# Substitutions in a minibinder against UreE

The target is the bacterial urease accessory protein UreE.

Target sequence: MVIFDHRLETVPDATTWDLPLTAEERGRTRYRFDKPGFPSLFIQLPRGSFLRPGDCLGSPTGETITILAADEPLLHLTSGDRLILLKAAYHLGNRHVPLEVNLDYLRLAPDPVLADMLRGLGVRVAEITAPFFPERGAFHSH

Starting binder sequence: MSAEERAREIFATAYRPDQERHARKAVRMMIRQARHAGDEELARRLEEVLAEGERQLEERRRRAQ

The predicted pose of the binder on its target:
């Protein structure tokens, strides 16, 4: 079992392991990972910490780990009308939905009820598998 | 989708700093996995994708200035 208890300030070219985590998993700071191809790994950071894709952590015994964004099921939202996407982002934010916001698209976790609502607003909704980078809200530390 | 195509797509959608950091690290991970499996041809192709992706990210950053 390896414990990762601190961040590395200098980003190394390679780490002992690369650990893909979903967006939800990246919000856990005192957590055990038992994933295929890995020994038991423990992340033990201060409460209120969060993991960003690309973060590197160290252990007291010298091991290092890189956190990556795992592929996960997502809804990918587009529209030829920018105002429609802006309104969708407002409604999803008002519902406290974790949301990835980018230049020409939005992404969120699959939800059949939200997908139907979004289509009703005129949003093109596609099901994809991709890394997820939700915006940090005012309620989340860091 | 091949590993090479996936690596290109990761860079093509990397507009934000966290997406850029992910893209660099994820493609480097894919290169290491290919080498561990003994697939040196795939590893070499993925290194080319990484180099091209780095150039794309630098060019986008330069234009934003």
């Amino acid at each position: 079992m390896v414990i990762f208890d601190h961040r590395l300030e200098t980003v190394p070219d390679a780490t002992t392991w690369d650990l893909p985590l979903t967006a939800e998993e990246r919000g856990r700071t005192r957590y055990r990972f038992d994933k295929p191809g890995f020994p038991s790994l423990f992340i033990q950071l201060p409460r209120g910490s969060f993991l960003r894709p690309g973060d590197c952590l160290g252990s007291p015994t010298g091991e290092t780990i890189t956190i990556l964004a795992a592929d996960e099921p997502l809804l990918h939202l587009t529209s030829g009308d920018r105002l429609i996407l802006l309104k969708a982002a407002y409604h999803l934010g008002n519902r406290h939905v974790p949301l990835e916001v980018n230049l020409d698209y939005l992404r969120l976790a699959p939800d059949p009820v939200l997908a139907d609502m979004l289509r009703g607003l005129g949003v093109r909704v596609a099901e994809i598998t991709a890394p997820f980078f939700p915006e940090r809200g005012a309620f989340h530390s860091h | 989708m091949s590993a090479e195509e996936r690596a290109r797509e990761i860079f093509a959608t990397a507009y934000r700093p966290d997406q850029e950091r992910h893209a660099r690290k994820a493609v480097r991970m894919m290169i290491r996995q290919a080498r561990h499996a003994g697939d040196e041809e795939l590893a070499r192709r993925l290194e080319e994708v990484l180099a091209e992706g780095e150039r794309q990210l630098e060019e986008r950053r330069r234009r934003a200035q």

All structures and binding effects described here are computational predictions, not experimental measurements.

## R16→L

What happens when R16, in the binder's loop, becomes leucine?

Binding is predicted to weaken greatly against the parent, the best design so far. R16 hydrogen-bonds to the backbone of target V101 and F133 and forms a salt bridge with E135. Leucine's side chain can do neither, which may be why the variant cannot be placed reliably. The parent stays.

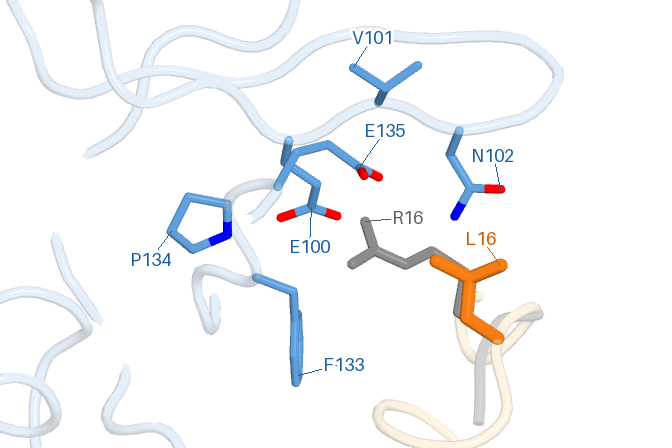
R16→L laid onto the parent's pose near target V101, F133 and E135, with the old side chain gray, the new one orange and target residues blue. The close-ups each come from a single predicted structure, whose polar contacts are dashed; some don't hold up in repeat predictions, and the text doesn't count them.

## H22→Q and K25→R

How does the binder fare with H22→Q and K25→R, both in helix 2?

It is expected to be a weaker binder, and the parent stays. H22 rests against target L68, A69, P131 and F133 and hydrogen-bonds to the A69 backbone. K25 lies along target T66 and bonds to the P12 backbone. The variant's position is too uncertain to show which change matters.

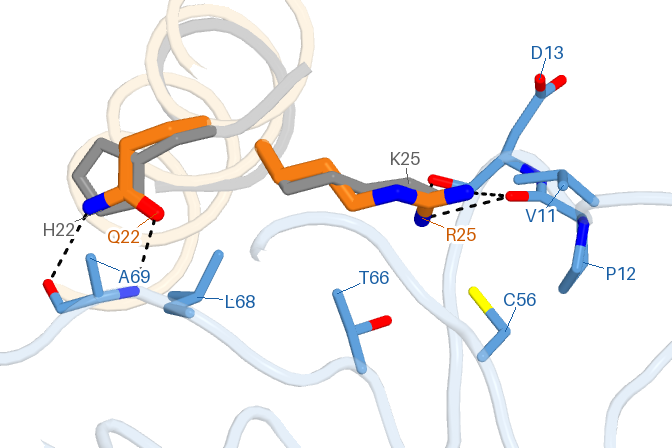
H22→Q and K25→R near target P12, T66, L68 and A69.

## D18→W and R21→K

What follows from D18→W and R21→K in the binder's helix 2?

The pair is predicted to bind worse and is dropped. Binder D18 only grazes the target, whereas tryptophan lies against target R52 and F133. K21 trades arginine's closeness to the like-charged target R52 for a salt bridge with D55. These apparent gains do not explain the result, though binder R16 does lose its bond to the target F133 backbone.

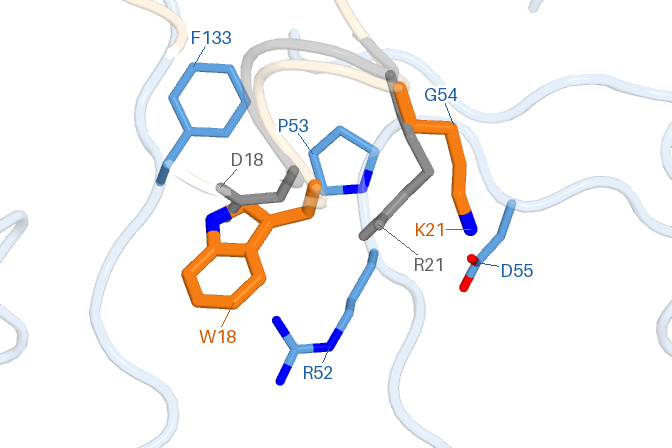
D18→W and R21→K near target R52, D55 and F133.

## R16→K and R32→K

What if lysine replaces both R16 in the loop and R32 in helix 2?

The exchange is predicted to be harmless but no improvement, so the parent stays. K16 keeps the backbone bonds and the salt bridge to target E135, and K32 keeps the salt bridge to target D18. A long, positive side chain seems sufficient at both positions.

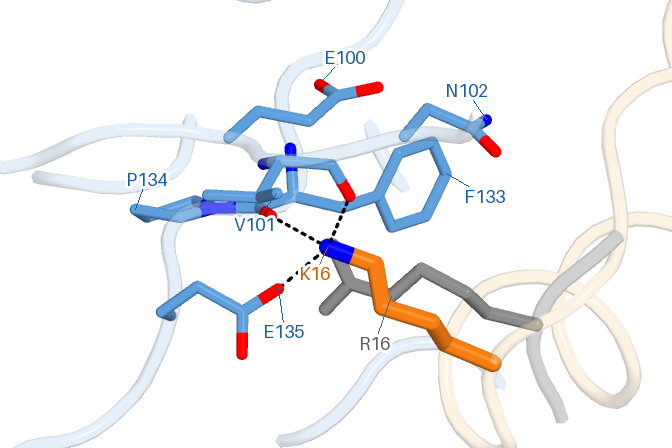
R16→K near target V101, F133 and E135.

## K25→R

What does K25→R in helix 2 do alone?

It is predicted to strengthen binding and joins the parent. Arginine keeps lysine's contacts with target P12 and T66, and its broad guanidinium group adds a hydrogen bond to T66. Binder T13 and Y15 also gain bonds to target Y105 and D104, respectively. This points to H22→Q as the liability in the earlier pair.

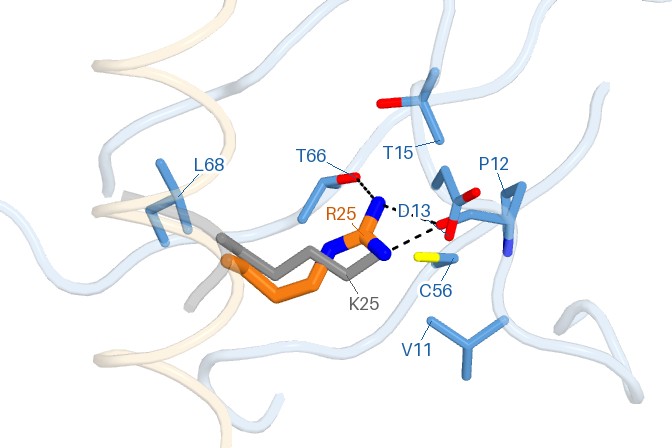
K25→R near target P12, D13 and T66.

## R25→Y and R32→T

How do R25→Y and R32→T in helix 2 compare with the parent?

They are strongly disfavored by the calculation and discarded. Tyrosine touches target V11, G54 and T66 but lacks arginine's hydrogen bonds to P12 and T66. The short, neutral T32 loses the salt bridge to target D18. Either loss could contribute.

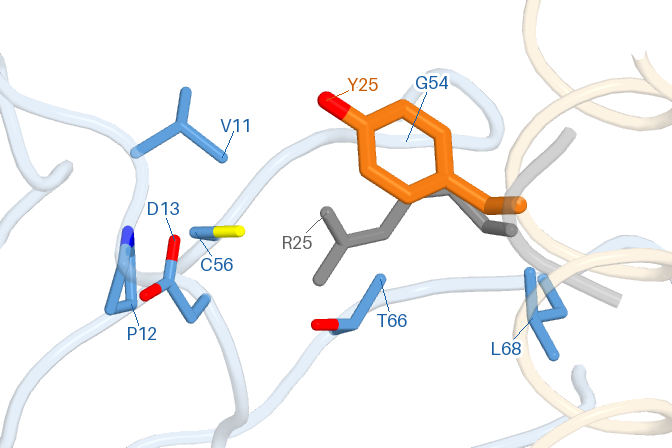
R25→Y near target V11, P12, G54 and T66.

## R16→M and M29→L

What comes of R16→M in the loop with M29→L in helix 2?

The variant is expected to be a much weaker binder, and the parent stays. No dependable binding arrangement emerges. Methionine cannot replace the R16 salt bridge to target E135, echoing the leucine result there. The effect of changing M29, which rests on target D18 and L68, cannot be separated out.

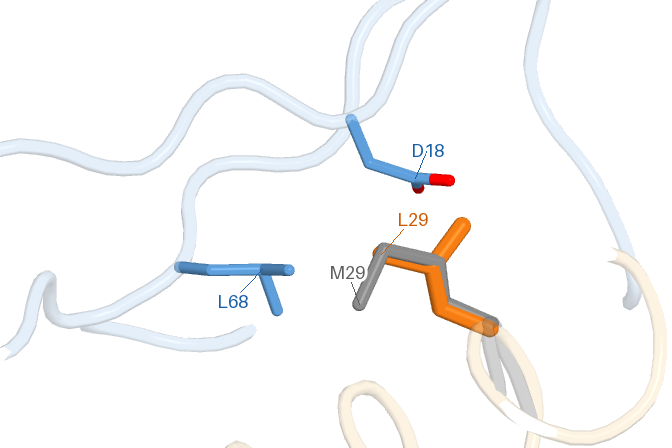
M29→L laid onto the parent's pose near target D18 and L68.

## R21→A and M29→K

What is the effect of R21→A and M29→K in helix 2?

Together they are predicted to be helpful, and both are carried forward. Alanine gives up a bond to the target P53 backbone but removes a positive charge near target R52. K29 loses methionine's contact with target L68 and lies against the acidic target D18, though without a salt bridge. Better charge matching is plausible, but neither substitution is tested alone.

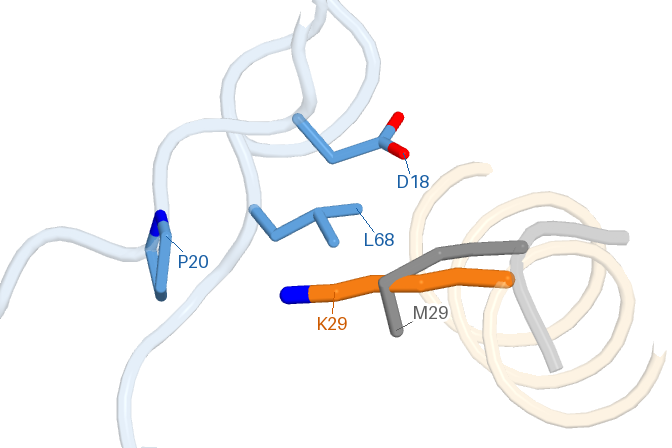
M29→K near target D18, P20 and L68.

## K29→F

How does phenylalanine fare in place of K29 in helix 2?

It is predicted to bind far worse and is not kept. The model cannot settle on a placement for this variant. A rigid, nonpolar ring probably suits the space beside target D18 less well than a flexible lysine.

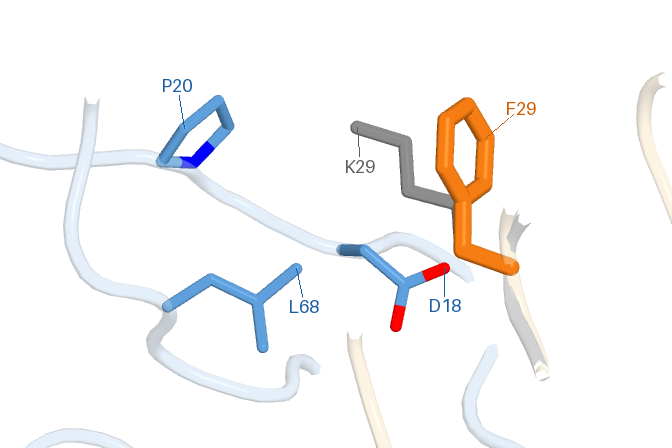
K29→F laid onto the parent's pose near target D18, P20 and L68.

## T13→M and H22→Q

What happens with T13→M in helix 1 and H22→Q in helix 2?

Binding is predicted to weaken sharply, so the parent stays. T13 touches target Y105 and bonds through its backbone to N102, while H22 nestles among target P53, L68, A69 and F133. The variant's placement is uncertain. Losing the histidine ring is again suspect, but M13 may share the blame.

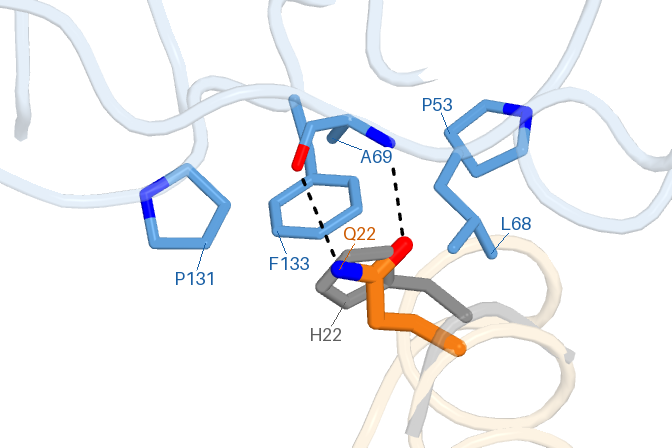
H22→Q near target P53, L68, A69 and F133.

## R6→E and R25→G

What do R6→E in helix 1 and R25→G in helix 2 bring?

The pair is predicted to be very harmful and is dropped. Reversing the charge at position 6 removes the salt bridge to target D71. Glycine loses the R25 hydrogen bonds to target T66 and the P12 and D13 backbone, and may also loosen the helix. Their separate costs are unknown.

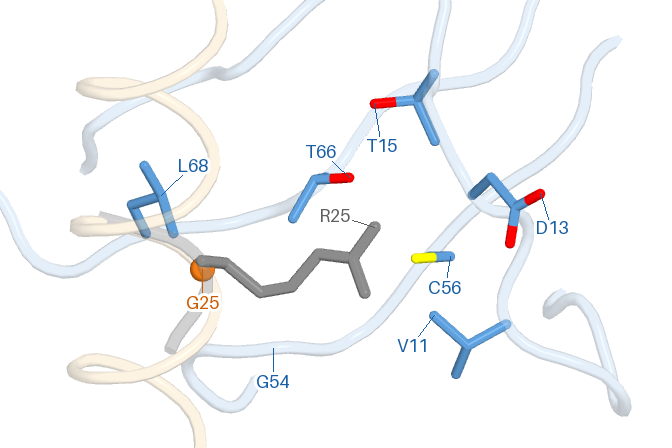
R25→G near target D13, T66 and L68.

## K29→E

What if K29 in helix 2 becomes glutamate?

This step is disfavored by the calculation, and lysine stays. E29 puts a negative charge beside target D18, and binder R32 loses its salt bridge to that aspartate. Repulsion is the likely cause.

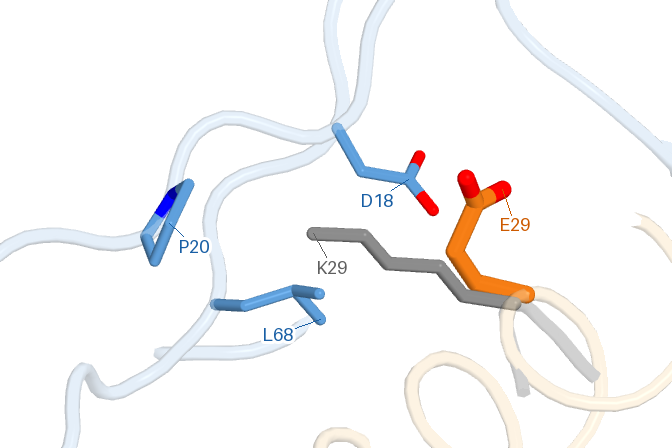
K29→E near target D18, P20 and L68.

## Y15→R

How does the binder respond to Y15→R in the loop?

It is predicted to bind about as well, and the parent stays. Tyrosine leans on target N102 and L103, while arginine retains only the L103 contact. An aromatic ring appears dispensable here.

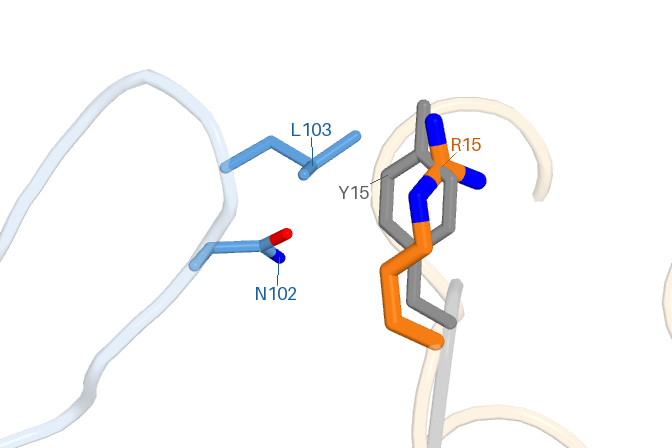
Y15→R near target N102 and L103.

## R25→E and R28→E

What follows when R25 and R28 in helix 2 both become glutamate?

The result is expected to be a far weaker binder and is set aside. It has no trustworthy placement. Glutamate cannot donate the hydrogen bonds R25 makes, and both new charges would lie near the acidic target D13, which R28 only brushes. Both effects may contribute.

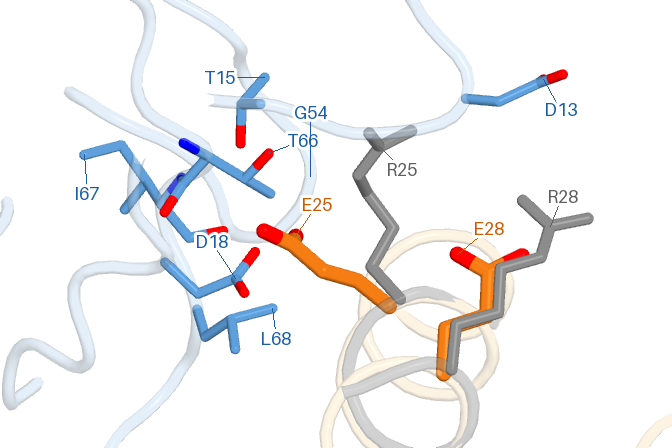
R25→E and R28→E laid onto the parent's pose near target D13, D18 and T66.

## Y15→R and K29→F

How do Y15→R in the loop and K29→F in helix 2 behave together?

They are predicted to weaken binding greatly, and neither is kept. The binder's position is again unresolved. Since Y15→R alone is neutral and K29→F alone is very costly, the ring beside target D18 is the probable cause.

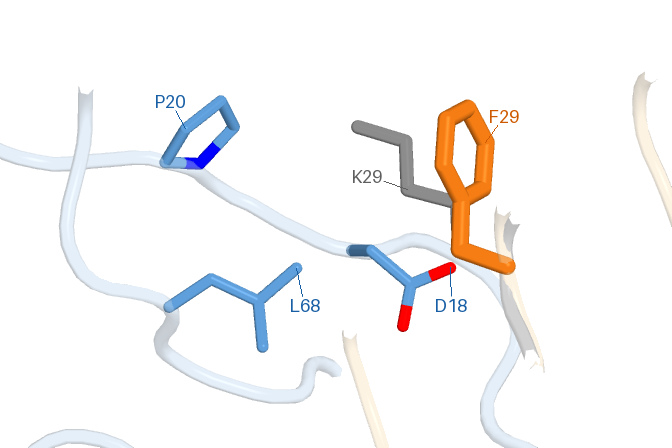
K29→F laid onto the parent's pose near target D18, P20 and L68.

## I10→L and Q19→M

What is the outcome of I10→L in helix 1 with Q19→M in helix 2?

The pair is favored by the calculation and enters the parent. M19 gives up glutamine's hydrogen bond to target E100 but lies against both E100 and F133. L10 just reaches target P131, where isoleucine has no lasting contact. Binder Y15 also gains hydrogen bonds to target E135 and the V101 backbone. A snugger fit may explain the gain, though neither substitution can be credited alone.

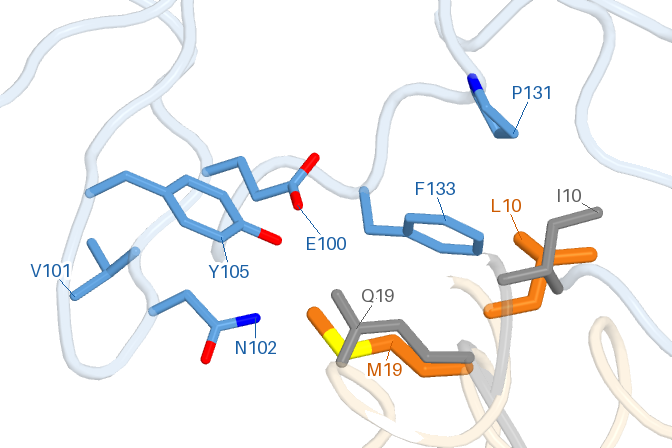
I10→L and Q19→M near target E100, P131 and F133.

## M1→Q and Y15→W

What do M1→Q at the binder's N-terminus and Y15→W in the loop do?

They are predicted to leave binding essentially unchanged, so the parent stays. Neither residue at position 1 engages the target. W15 keeps the bond to the target V101 backbone and rests against E135 instead of hydrogen-bonding to it, again suggesting a tolerant position.

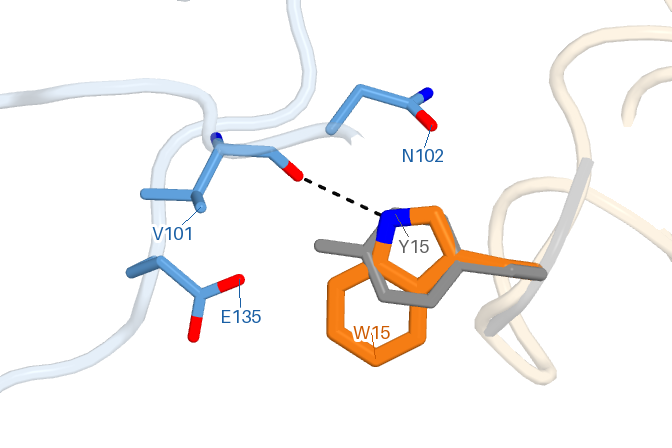
Y15→W near target V101, N102 and E135.

## H22→W

What happens when H22 in helix 2 becomes tryptophan?

The variant is predicted to bind much worse and is not kept. Tryptophan retains histidine's neighbors and also touches target P131, but loses the hydrogen bond to the A69 backbone. That bond, or the fit of a smaller ring, seems to matter more than added surface.

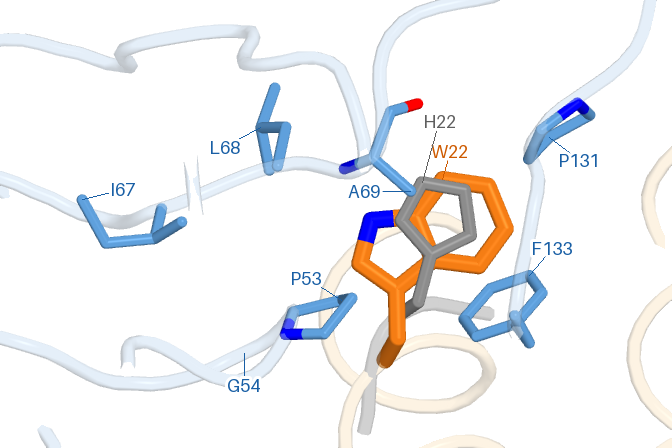
H22→W near target L68, A69, P131 and F133.

## The resulting design

The best design carries I10→L, Q19→M, R21→A, K25→R and M29→K. It is predicted to bind far better than the start, with a confidently modelled interface.

Final binder sequence: MSAEERARELFATAYRPDMEAHARRAVRKMIRQARHAGDEELARRLEEVLAEGERQLEERRRRAQ

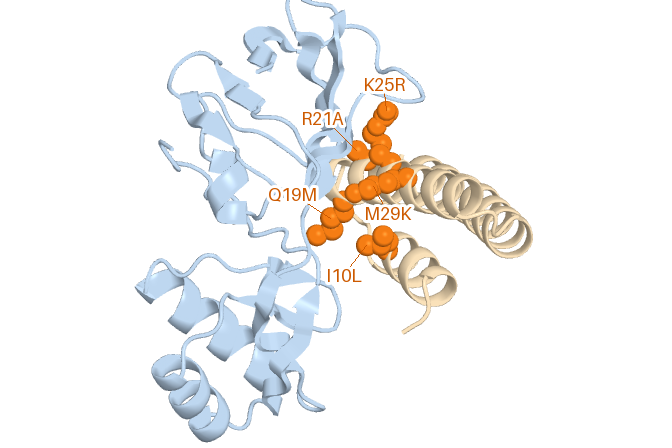
The whole final complex, with the target pale blue, the binder pale orange and side chains that differ from the start as orange spheres.

## What UreE wants from a binder

The predictions favor an interface carried by binder positions 16, 22 and 25. Position 16 needs arginine or lysine to reach target E135 and the nearby backbone. Position 22 does best with histidine, a compact ring that bonds to the target A69 backbone. Position 25 prefers arginine, donating hydrogen bonds to target P12, D13 and T66.

Around these, the favored design sets R6 against target D71, K29 and R32 beside target D18, and E9 in a salt bridge with target R107. L10, M19 and A21 are supported only as members of pairs, while position 15 accepts tyrosine, arginine or tryptophan.

The calculations argue against nonpolar residues at 16, tryptophan and probably glutamine at 22, and phenylalanine or glutamate at 29. Every variant with tyrosine, glycine or glutamate at 25 is also disfavored, though each carries another substitution.